# Engineering a nanobody against Arabidopsis plastid-lipid-associated protein 5

A phenylalanine, set in a stretch of strands rich in hydrophobic side chains, marks the site considered here on probable plastid-lipid-associated protein 5, a chloroplast protein of Arabidopsis thaliana.

The target sequence is: IQAVFSFPPRNGGAEKRKQLKHELVEAIEPLERGATASPDDQLLIDQLARKVEAVNPTKEPLKSDLINGKWELIYTTSAAILQAKKPRFLRSLTNYQCINMDTLKVQRMETWPFYNSVTGDLTPLNSKTVAVKLQVFKILGFIPVKAPDGTARGELEITYVDEELRISRGKGNLLFILKMFDPTYRIPL

The binder is a nanobody (VHH) that starts as: QLQLVETGGGLVKPGGSLRLSCVVSGFTLSVNFMAWVRQAPGKELEWVSSIVLDDGKTYYEDSVKGRFTISTDNAKNTLYLQMSSLKPEDTAVYYCARLVATSWDGQTWHWGQGTQVTVSS

The predicted pose of the binder on its target:
Amino acid sequence: IQAVFSFPPRNGGAEKRKQLKHELVEAIEPLERGATASPDDQLLIDQLARKVEAVNPTKEPLKSDLINGKWELIYTTSAAILQAKKPRFLRSLTNYQCINMDTLKVQRMETWPFYNSVTGDLTPLNSKTVAVKLQVFKILGFIPVKAPDGTARGELEITYVDEELRISRGKGNLLFILKMFDPTYRIPL
Amino acid sequence: QLQLVETGGGLVKPGGSLRLSCVVSGFTLSVNFMAWVRQAPGKELEWVSSIVLDDGKTYYEDSVKGRFTISTDNAKNTLYLQMSSLKPEDTAVYYCARLVATSWDGQTWHWGQGTQVTVSS
């Protein structure tokens, strides 16, 4: 019960950030990465995400080493990633997004059942936004397939990053919320 | 709307043959990767065979290599899996799948409903 009645620590900004991140992650947990989110759920998650974004400790996310590594996707509004209309056993168990700003590479990775991945290039547009061009898919972890021209591009704005959590936004109200999985992972050349 | 419909499954004795078909409808895409996957009772999904439509390269899981042949008929928008020398271990629901062109936000996979193949005496 001590936590209910404790005074905030001297580091009030860090404690507020911790509380807001906790509230966001708790609200995400029952939503199956977003696959079961109603429109009202999506609105709530967006509102909670904006509160976290307002306390972002990283002013220039793309210049921070915190951005590099393997991030686990815990929530998205992307219908393409969610594949909510498919039987659950055909959806990927875990999705990762990996970034390396030293080599300007990006990678998406799915695990079981199919272990698909895609690797692409980043072009910084400003201190928080990158253009993304996907280059090579690896199907089942080993079959290379070139990304189709014209549809393999996007932009990604990094609106929050710290050691544990990343929030990213794309066109069309796309929202991605990720937790750090392996900060030492570097995308292979 | 893209749809994938598998047909051609059934009951066959060991050593027999079947040809599975996967008819693609809804629209034609310029770049495609197609695959057959299967799931035996109580087992995980298993990849069987794939074709990269751009260059026609084909790939097979080791246990089916030499027995199964993947092919396409572009005029009919149909993917085939010719299965020969069938074994009881090939008993599974067979699904076709297609990778559709993607953006940064994801890859889009389309899956069929599956067709049952049963190999037993």
């Amino acid at each position: 019960i001590q936590a209910v009645f404790s005074f905030p620590p001297r580091n009030g900004g860090a404690e507020k950030r911790k509380q807001l991140k906790h509230e966001l992650v708790e609200a995400i947990e029952p939503l199956e990465r977003g696959a079961t989110a109603s429109p009202d759920d999506q609105l709530l998650i967006d509102q909670l995400a904006r509160k976290v974004e307002a306390v972002n400790p990283t002013k220039e996310p793309l210049k921070s080493d915190l951005i590099n590594g393997k991030w686990e996707l815990i929530y998205t509004t992307s219908a393409a990633i969610l594949q909510a209309k498919k039987p659950r056993f055909l959806r990927s168990l875990t999705n990762y997004q990996c970034i390396n700003m030293d080599t300007l590479k990006v990678q998406r990775m799915e695990t079981w059942p199919f272990y698909n991945s895609v690797t692409g290039d980043l072009t910084p547009l400003n201190s928080k936004t990158v253009a993304v061009k996907l280059q090579v898919f690896k199907i089942l972890g080993f079959i290379p397939v070139k990304a189709p021209d014209g549809t393999a591009r996007g932009e990604l704005e990094i609106t929050y990053v710290d050691e544990e959590l990343r929030i990213s936004r794309g066109k069309g109200n796309l929202l991605f919320i990720l937790k750090m999985f392996d900060p030492t992972y570097r995308i292979p050349l | 709307q893209l749809q994938l419909v598998e047909t051609g499954g059934g009951l066959v004795k060991p050593g027999g043959s079947l040809r599975l078909s996967c008819v693609v409808s809804g629209f034609t895409l310029s770049v495609n990767f197609m695959a057959w996957v299967r799931q035996a009772p109580g087992k995980e999904l298993e990849w069987v065979s794939s074709i990269v439509l751009d260059d026609g390269k084909t790939y097979y899981e080791d246990s089916v290599k030499g027995r199964f042949t993947i092919s396409t008929d572009n005029a009919k928008n149909t993917l085939y899996l010719q299965m020969s020398s069938l074994k009881p271990e090939d008993t599974a629901v067979y699904y076709c799948a297609r990778l559709v062109a993607t953006s940064w936000d994801g890859q889009t996979w389309h899956w069929g409903q599956g067709t049952q193949v049963t190999v037993s005496s």

That phenylalanine is target F137. Numbering runs sequentially along each chain, without an antibody scheme, and CDR1 to CDR3 are the nanobody's variable loops. All structures and binding effects are computed rather than measured, and they may be mistaken. Each mutant is built on and compared with the best design so far, called the current lead.

1. The first mutant combines Q107H and T108L in CDR3. The starting design cannot be placed reliably on the target, so the old residues have no assignable partners. Predicted affinity with the pair is essentially retained. The mutant's placement is just as uncertain, leaving no contacts to interpret, and the starting design remains the current lead.

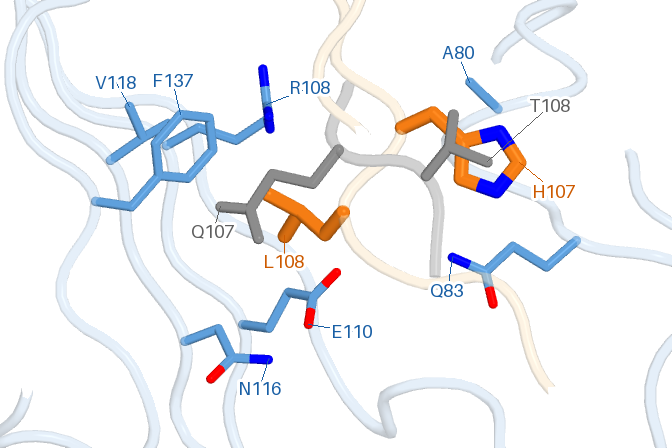
Q107H and T108L near target Q83, R108 and F137, with old side chains in gray, new ones in orange and target residues in blue. Only one of the repeated predictions is pictured each time, with dashes for its possible hydrogen bonds; the text follows the consensus of the predictions, so the two can differ.

2. W109F shrinks an aromatic side chain in CDR3 whose contacts are likewise undefined. Swap in the phenylalanine and the nanobody ends up a stronger predicted binder. It now adopts a credible pose, with F109 against target F114, N116 and I139 and a backbone hydrogen bond to target K86. The smaller ring may fit where the indole cannot. W109F is carried forward.

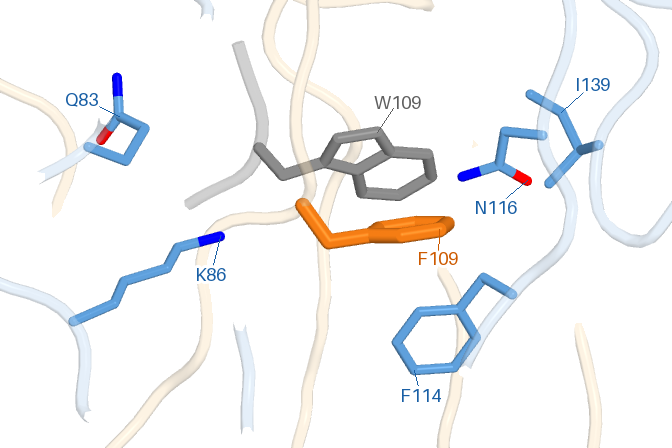
W109F among target K86, F114, N116 and I139.

3. G106V adds a branched side chain to a CDR3 glycine that only grazes target A80, I81 and R108. In this binder, the mutation is predicted to reduce binding. V106 rests on target A80, but binder W104 loses its backbone hydrogen bond to target R108, and two CDR2 contacts disappear. Glycine may allow a loop shape that valine resists, and it stays.

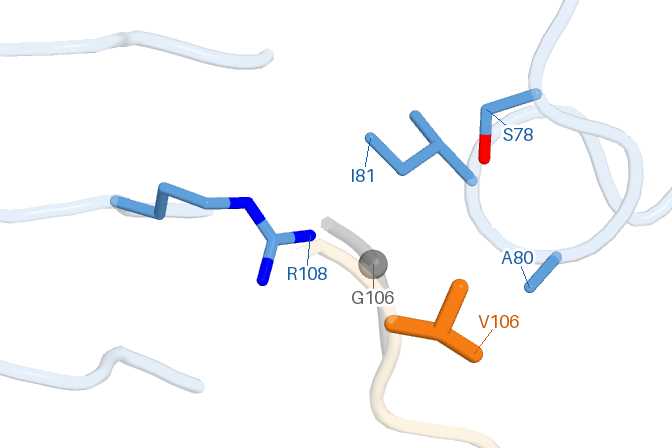
G106V beside target S78, A80, I81 and R108.

4. V31T places a hydroxyl on a CDR1 residue that lies against target F137, V145 and P148. It would seem that this leaves computed affinity lower. T31 keeps no lasting contact with the target. Threonine is nearly the size of valine, so the likely cause is its polarity against three nonpolar partners. The current lead keeps V31.

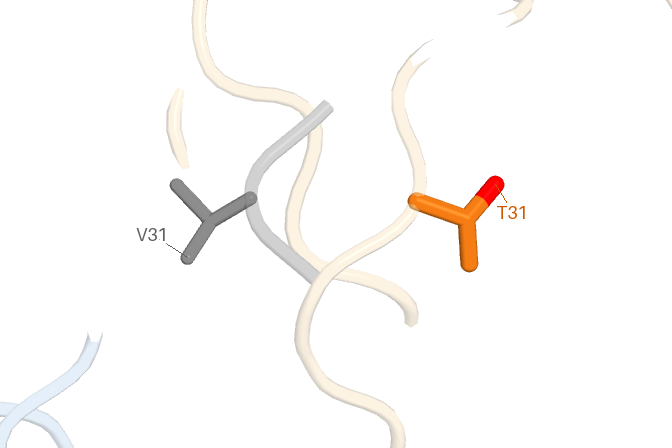
V31T, with the old binder laid onto the new pose and no target residue near enough to draw.

5. F33Y and W104L come together. In CDR1, F33 covers target I139, I143 and V145. In CDR3, W104 contacts target V132 and the stretch from R153 to L156, while its backbone bonds to target R108 and T151. Predicted binding by this mutant trails that of the current lead. Y33 keeps the same partners, whereas L104 loses target R153 and T151. That points to the missing indole, although the two effects are not separated. Neither mutation is adopted here.

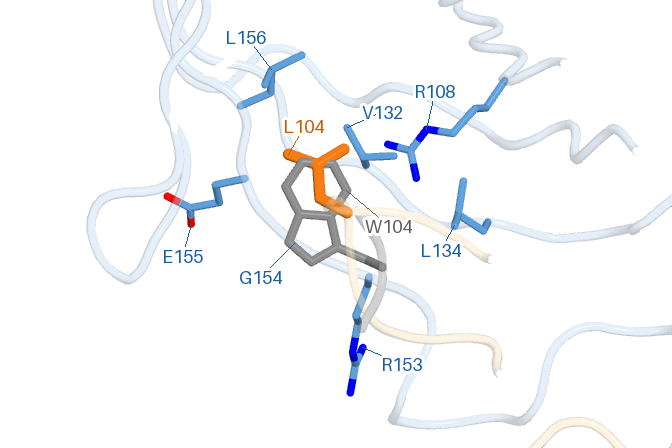
W104L with target R108, V132, R153 and L156.

6. Y59W enlarges a CDR2 ring resting on target F142 and I143, and G106M replaces the glycine that skims target A80, I81 and R108. The pair's predicted affinity is diminished relative to the current lead. W59 retains only target I143, M106 meets target A80, and binder W104 loses its backbone pairing with target T151. Either mutation could be responsible, though both replacements of G106 coincide with a disturbed W104. The pair is dropped.

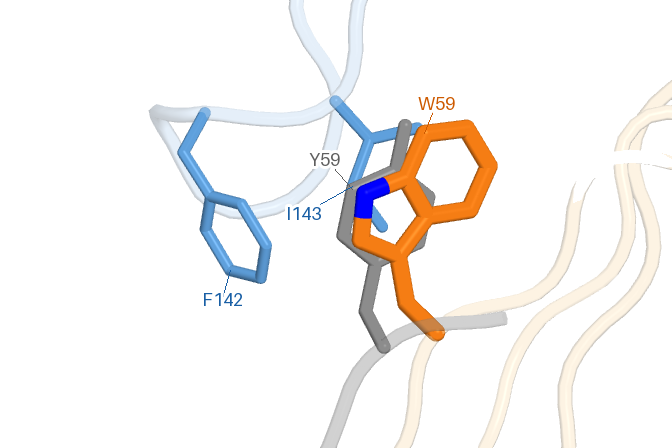
Y59W beside target F142 and I143.

7. T108I removes the hydroxyl of a CDR3 threonine that touches target Q83 and hydrogen-bonds to target K86. With isoleucine swapped in, the nanobody is expected to bind much like the current lead. I108 contacts target E110, N116, S117 and F137 instead, while binder V31 leaves target F137 and V145. Gains and losses plausibly cancel, and T108 stays.

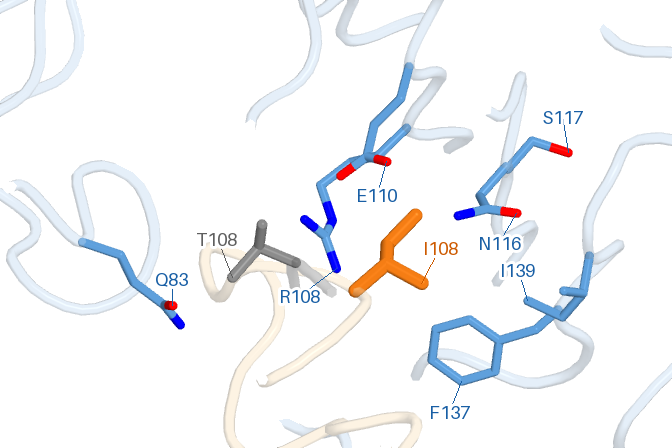
T108I among target Q83, E110, N116, S117 and F137.

8. N32R in CDR1 and S50L in CDR2 enlarge two residues in marginal contact: N32 brushes target V145, and S50 brushes target L140 and I143. In this binder, the pair sharply reduces predicted binding. No dependable pose remains, so contacts cannot explain the loss or assign it to one mutation. Crowding is one possibility. Both are discarded.

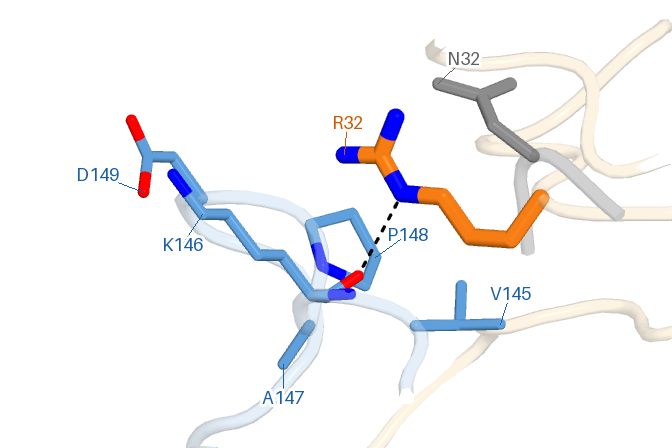
N32R near the target segment from V145 to D149.

9. A101V and Q107V put two valines into CDR3. A101 makes a backbone hydrogen bond to target T151, while Q107 hydrogen-bonds to target R108 and leans on target F137. The two mutations appear to leave modelled affinity higher. V101 keeps its bond and adds packing against target F137, P148 and A152, and V107 still touches F137. The backbone pairing also shifts, joining binder S103 to target T151 and binder W104 to target R153. Fuller nonpolar cover of F137 and the new pairing may both help. This mutant becomes the current lead.

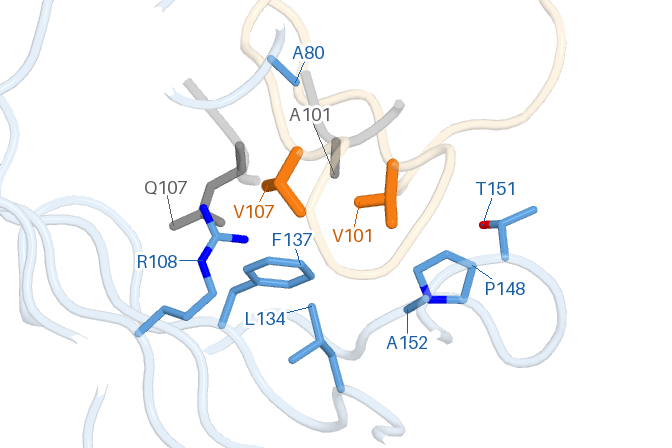
A101V and Q107V with target R108, F137, P148, T151 and A152.

10. L29S alters a CDR1 leucine touching target T151, and F109K replaces the CDR3 residue that now lies on target I139 and bonds through its backbone to target K86. Computed binding by the mutant falls behind that of the current lead. S29 still touches T151. K109 forms a salt bridge with target E110 and meets target F114, but it leaves I139 and approaches the positive charge of K86. Repulsion and lost packing may outweigh the bridge, though L29S could also contribute. Neither is kept.

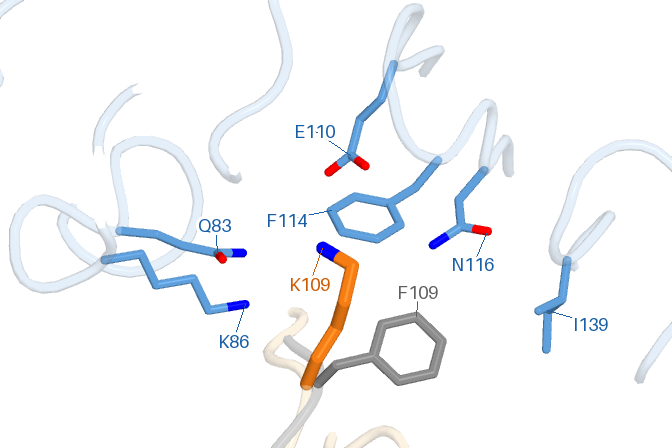
F109K among target K86, E110, F114 and I139.

11. V101F puts a ring in place of the CDR3 valine nestled against target F137, P148 and A152. Its predicted affinity is greatly diminished. F101 still reaches all three, but the backbone hydrogen bonds from binder positions 101 and 103 to target T151 are gone. The ring probably pushes the loop out of alignment, whereas alanine and valine both permit the bond from 101. V101 stays.

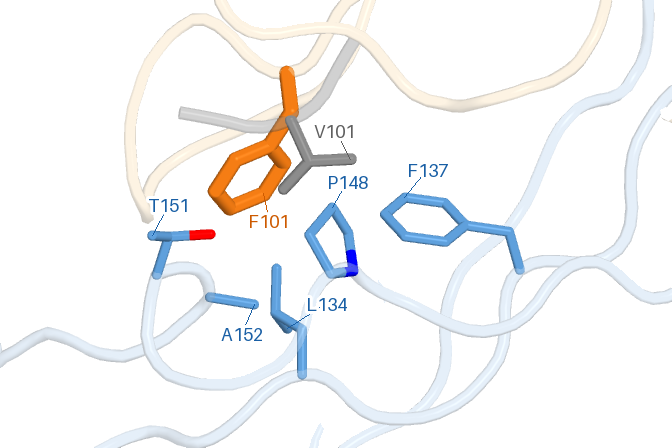
V101F with target F137, P148, T151 and A152.

12. F33Y returns, now with K57R in CDR2. F33 lies across target I139, I143 and V145, and K57 has no persistent partner. Swap in both and the nanobody is predicted to bind more strongly. Y33 preserves the ring's contacts, and R57 hydrogen-bonds to the backbone of target P144. Arginine's reach and multiple donors offer a plausible explanation, but neither mutation is tested alone. Both join the current lead.

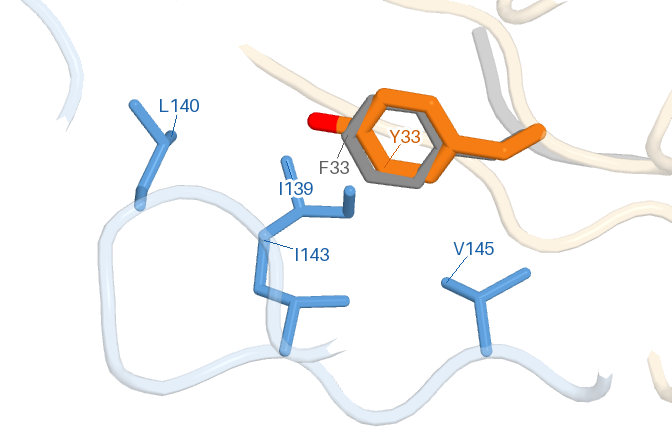
F33Y beside target I139, L140, I143 and V145.

13. T102L lengthens a CDR3 residue that makes only glancing contact with target T151. In this binder, the mutation lowers predicted binding. L102 reaches target A80, but binder L99 and V101 both lose target F137, even as binder V31 gains it. The leucine may draw CDR3 away from more useful packing, and it is set aside.

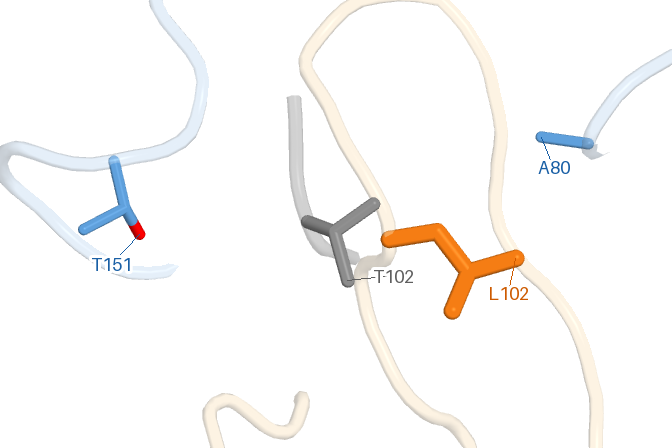
T102L near target A80 and T151.

14. V107Q restores the original glutamine where the CDR3 valine touches target F137. It would seem that this probably leaves predicted affinity lower, though the result is uncertain. Q107 still meets F137 and adds hydrogen bonds to target R108 and Q83. However, binder S103 loses its pairing with target T151, and binder V101 loses target A152. The added polar bonds may come at the cost of the loop's overall fit. V107 is retained.

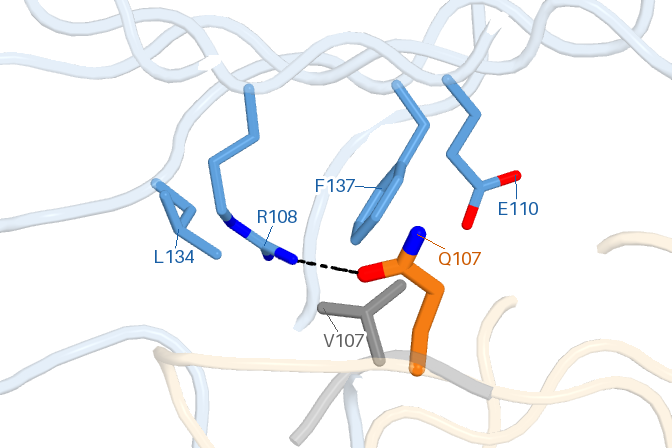
V107Q with target R108, E110, L134 and F137.

15. Y59D exchanges the CDR2 ring on target F142 and I143 for a short acidic side chain. Predicted binding by this mutant trails the current lead's by a wide margin. D59 scarcely reaches I143, and binder Y33 loses that residue too. A carboxylate is presumably a poor cover for two hydrophobic side chains. The tyrosine stays.

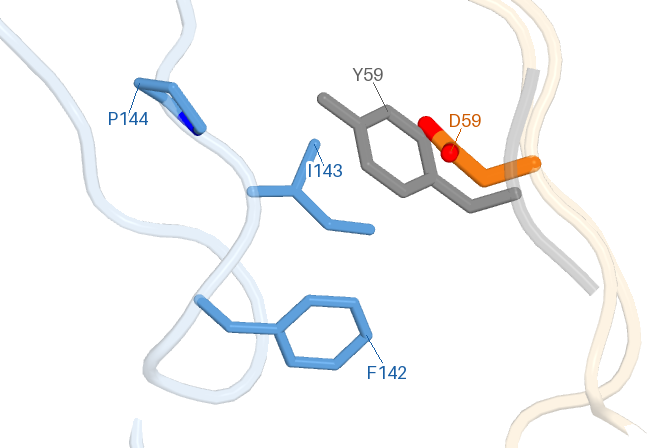
Y59D beside target F142, I143 and P144.

16. N32S shortens a CDR1 asparagine that has no stable target contact in the current lead. With serine, predicted affinity is improved. S32 only skims target V145 and K146, while binder L29 and V31 lose target T151 and P148, respectively. These contacts do not explain the gain, though a smaller residue might ease the loop's conformation. N32S is carried forward.

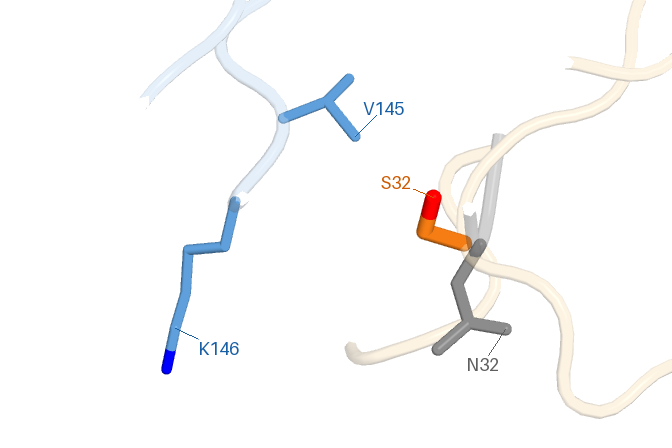
N32S near target V145 and K146.

17. V52I in CDR2 is paired with W104L in CDR3. V52 lightly touches target I143, P144 and V145. W104 now sits among target Q97, R108, V132, L134, R153, G154, L156 and F176, with backbone bonds to R108 and R153. Swap in both and the nanobody ends up a far weaker predicted binder. It can no longer be placed with confidence. Both mutants containing L104 fare worse, suggesting that leucine cannot fill the indole's space, but each carries a second mutation. The current lead stands.

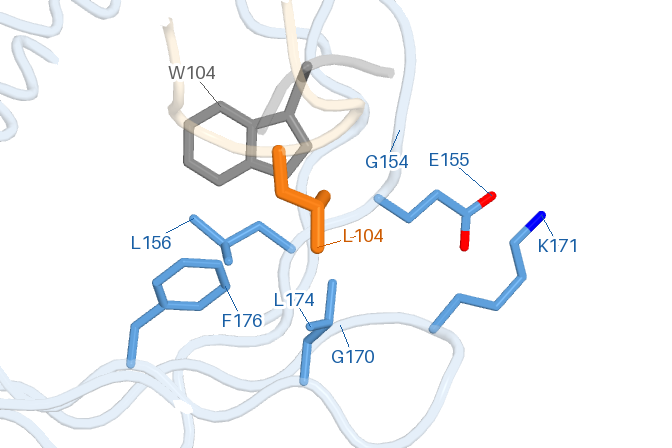
W104L with target G154, E155, L156, L174 and F176.

18. V101F is tried again on the updated lead, where the valine still contacts target F137, P148 and A152 and bonds to target T151. In this binder, the mutation greatly reduces predicted binding. F101 keeps only F137 and P148, and binder positions 101 and 103 again lose their backbone bonds to T151. The same result in two backgrounds supports a size limit here, and the mutation is rejected.

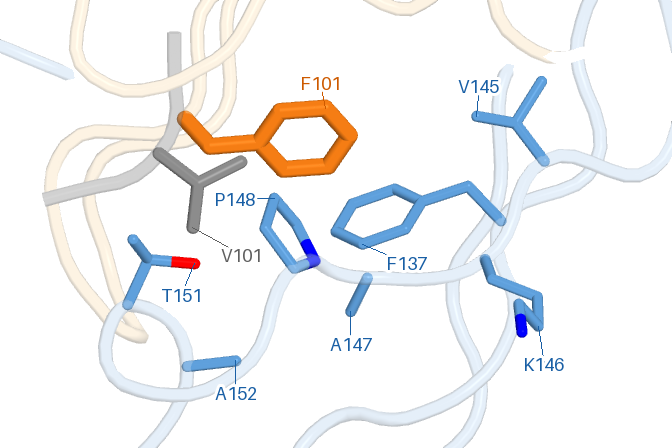
V101F in the updated lead, with target F137, P148, T151 and A152.

The best design overall is mutant 16, which carries N32S, F33Y, K57R, A101V, Q107V and W109F. It is predicted to bind far better than the starting design, with a confidently modelled interface.

Its sequence is: QLQLVETGGGLVKPGGSLRLSCVVSGFTLSVSYMAWVRQAPGKELEWVSSIVLDDGRTYYEDSVKGRFTISTDNAKNTLYLQMSSLKPEDTAVYYCARLVVTSWDGVTFHWGQGTQVTVSS

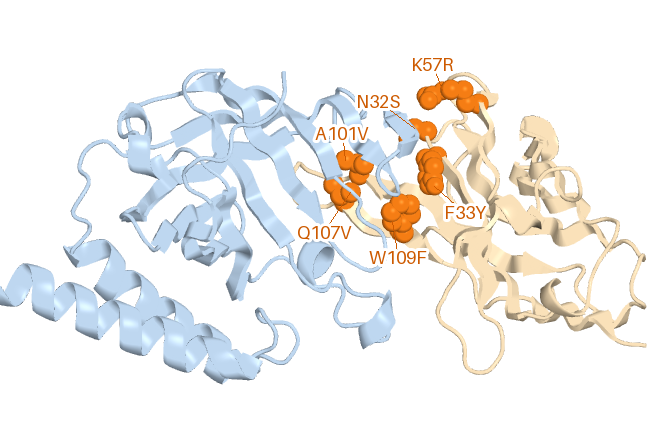
The whole final complex, with the target in pale blue, the binder in pale orange and side chains that differ from the start as orange spheres.

For this target, the predictions favor a CDR3 that pairs its backbone with target T151 and R153 while covering the hydrophobic surface nearby. Tryptophan at binder position 104 makes the broadest contact. Compact nonpolar side chains at 101 and 107, both valines here, join binder L99 around target F137. Phenylalanine is preferred to tryptophan at binder 109, beside target I139, and binder D105 supplies a hydrogen bond to target S78.

Outside CDR3, the predictions favor aromatic rings at binder 33 and 59, tyrosines in the best design, against the target stretch from I139 to V145. They also favor valine over threonine at 31, a small serine at 32, and arginine at 57 in company with Y33. The binder's framework residues L45, W47 and W111 extend the nonpolar contact.

The predictions argue against a bulky ring at binder 101, leucine at 102, larger residues in place of G106, and an acid at 59. On the weaker evidence of paired mutations, they also discourage shrinking W104, placing a positive charge at 109, and enlarging 32 and 50 together. A new local contact is seldom expected to pay if it costs CDR3 its backbone bonds to the target.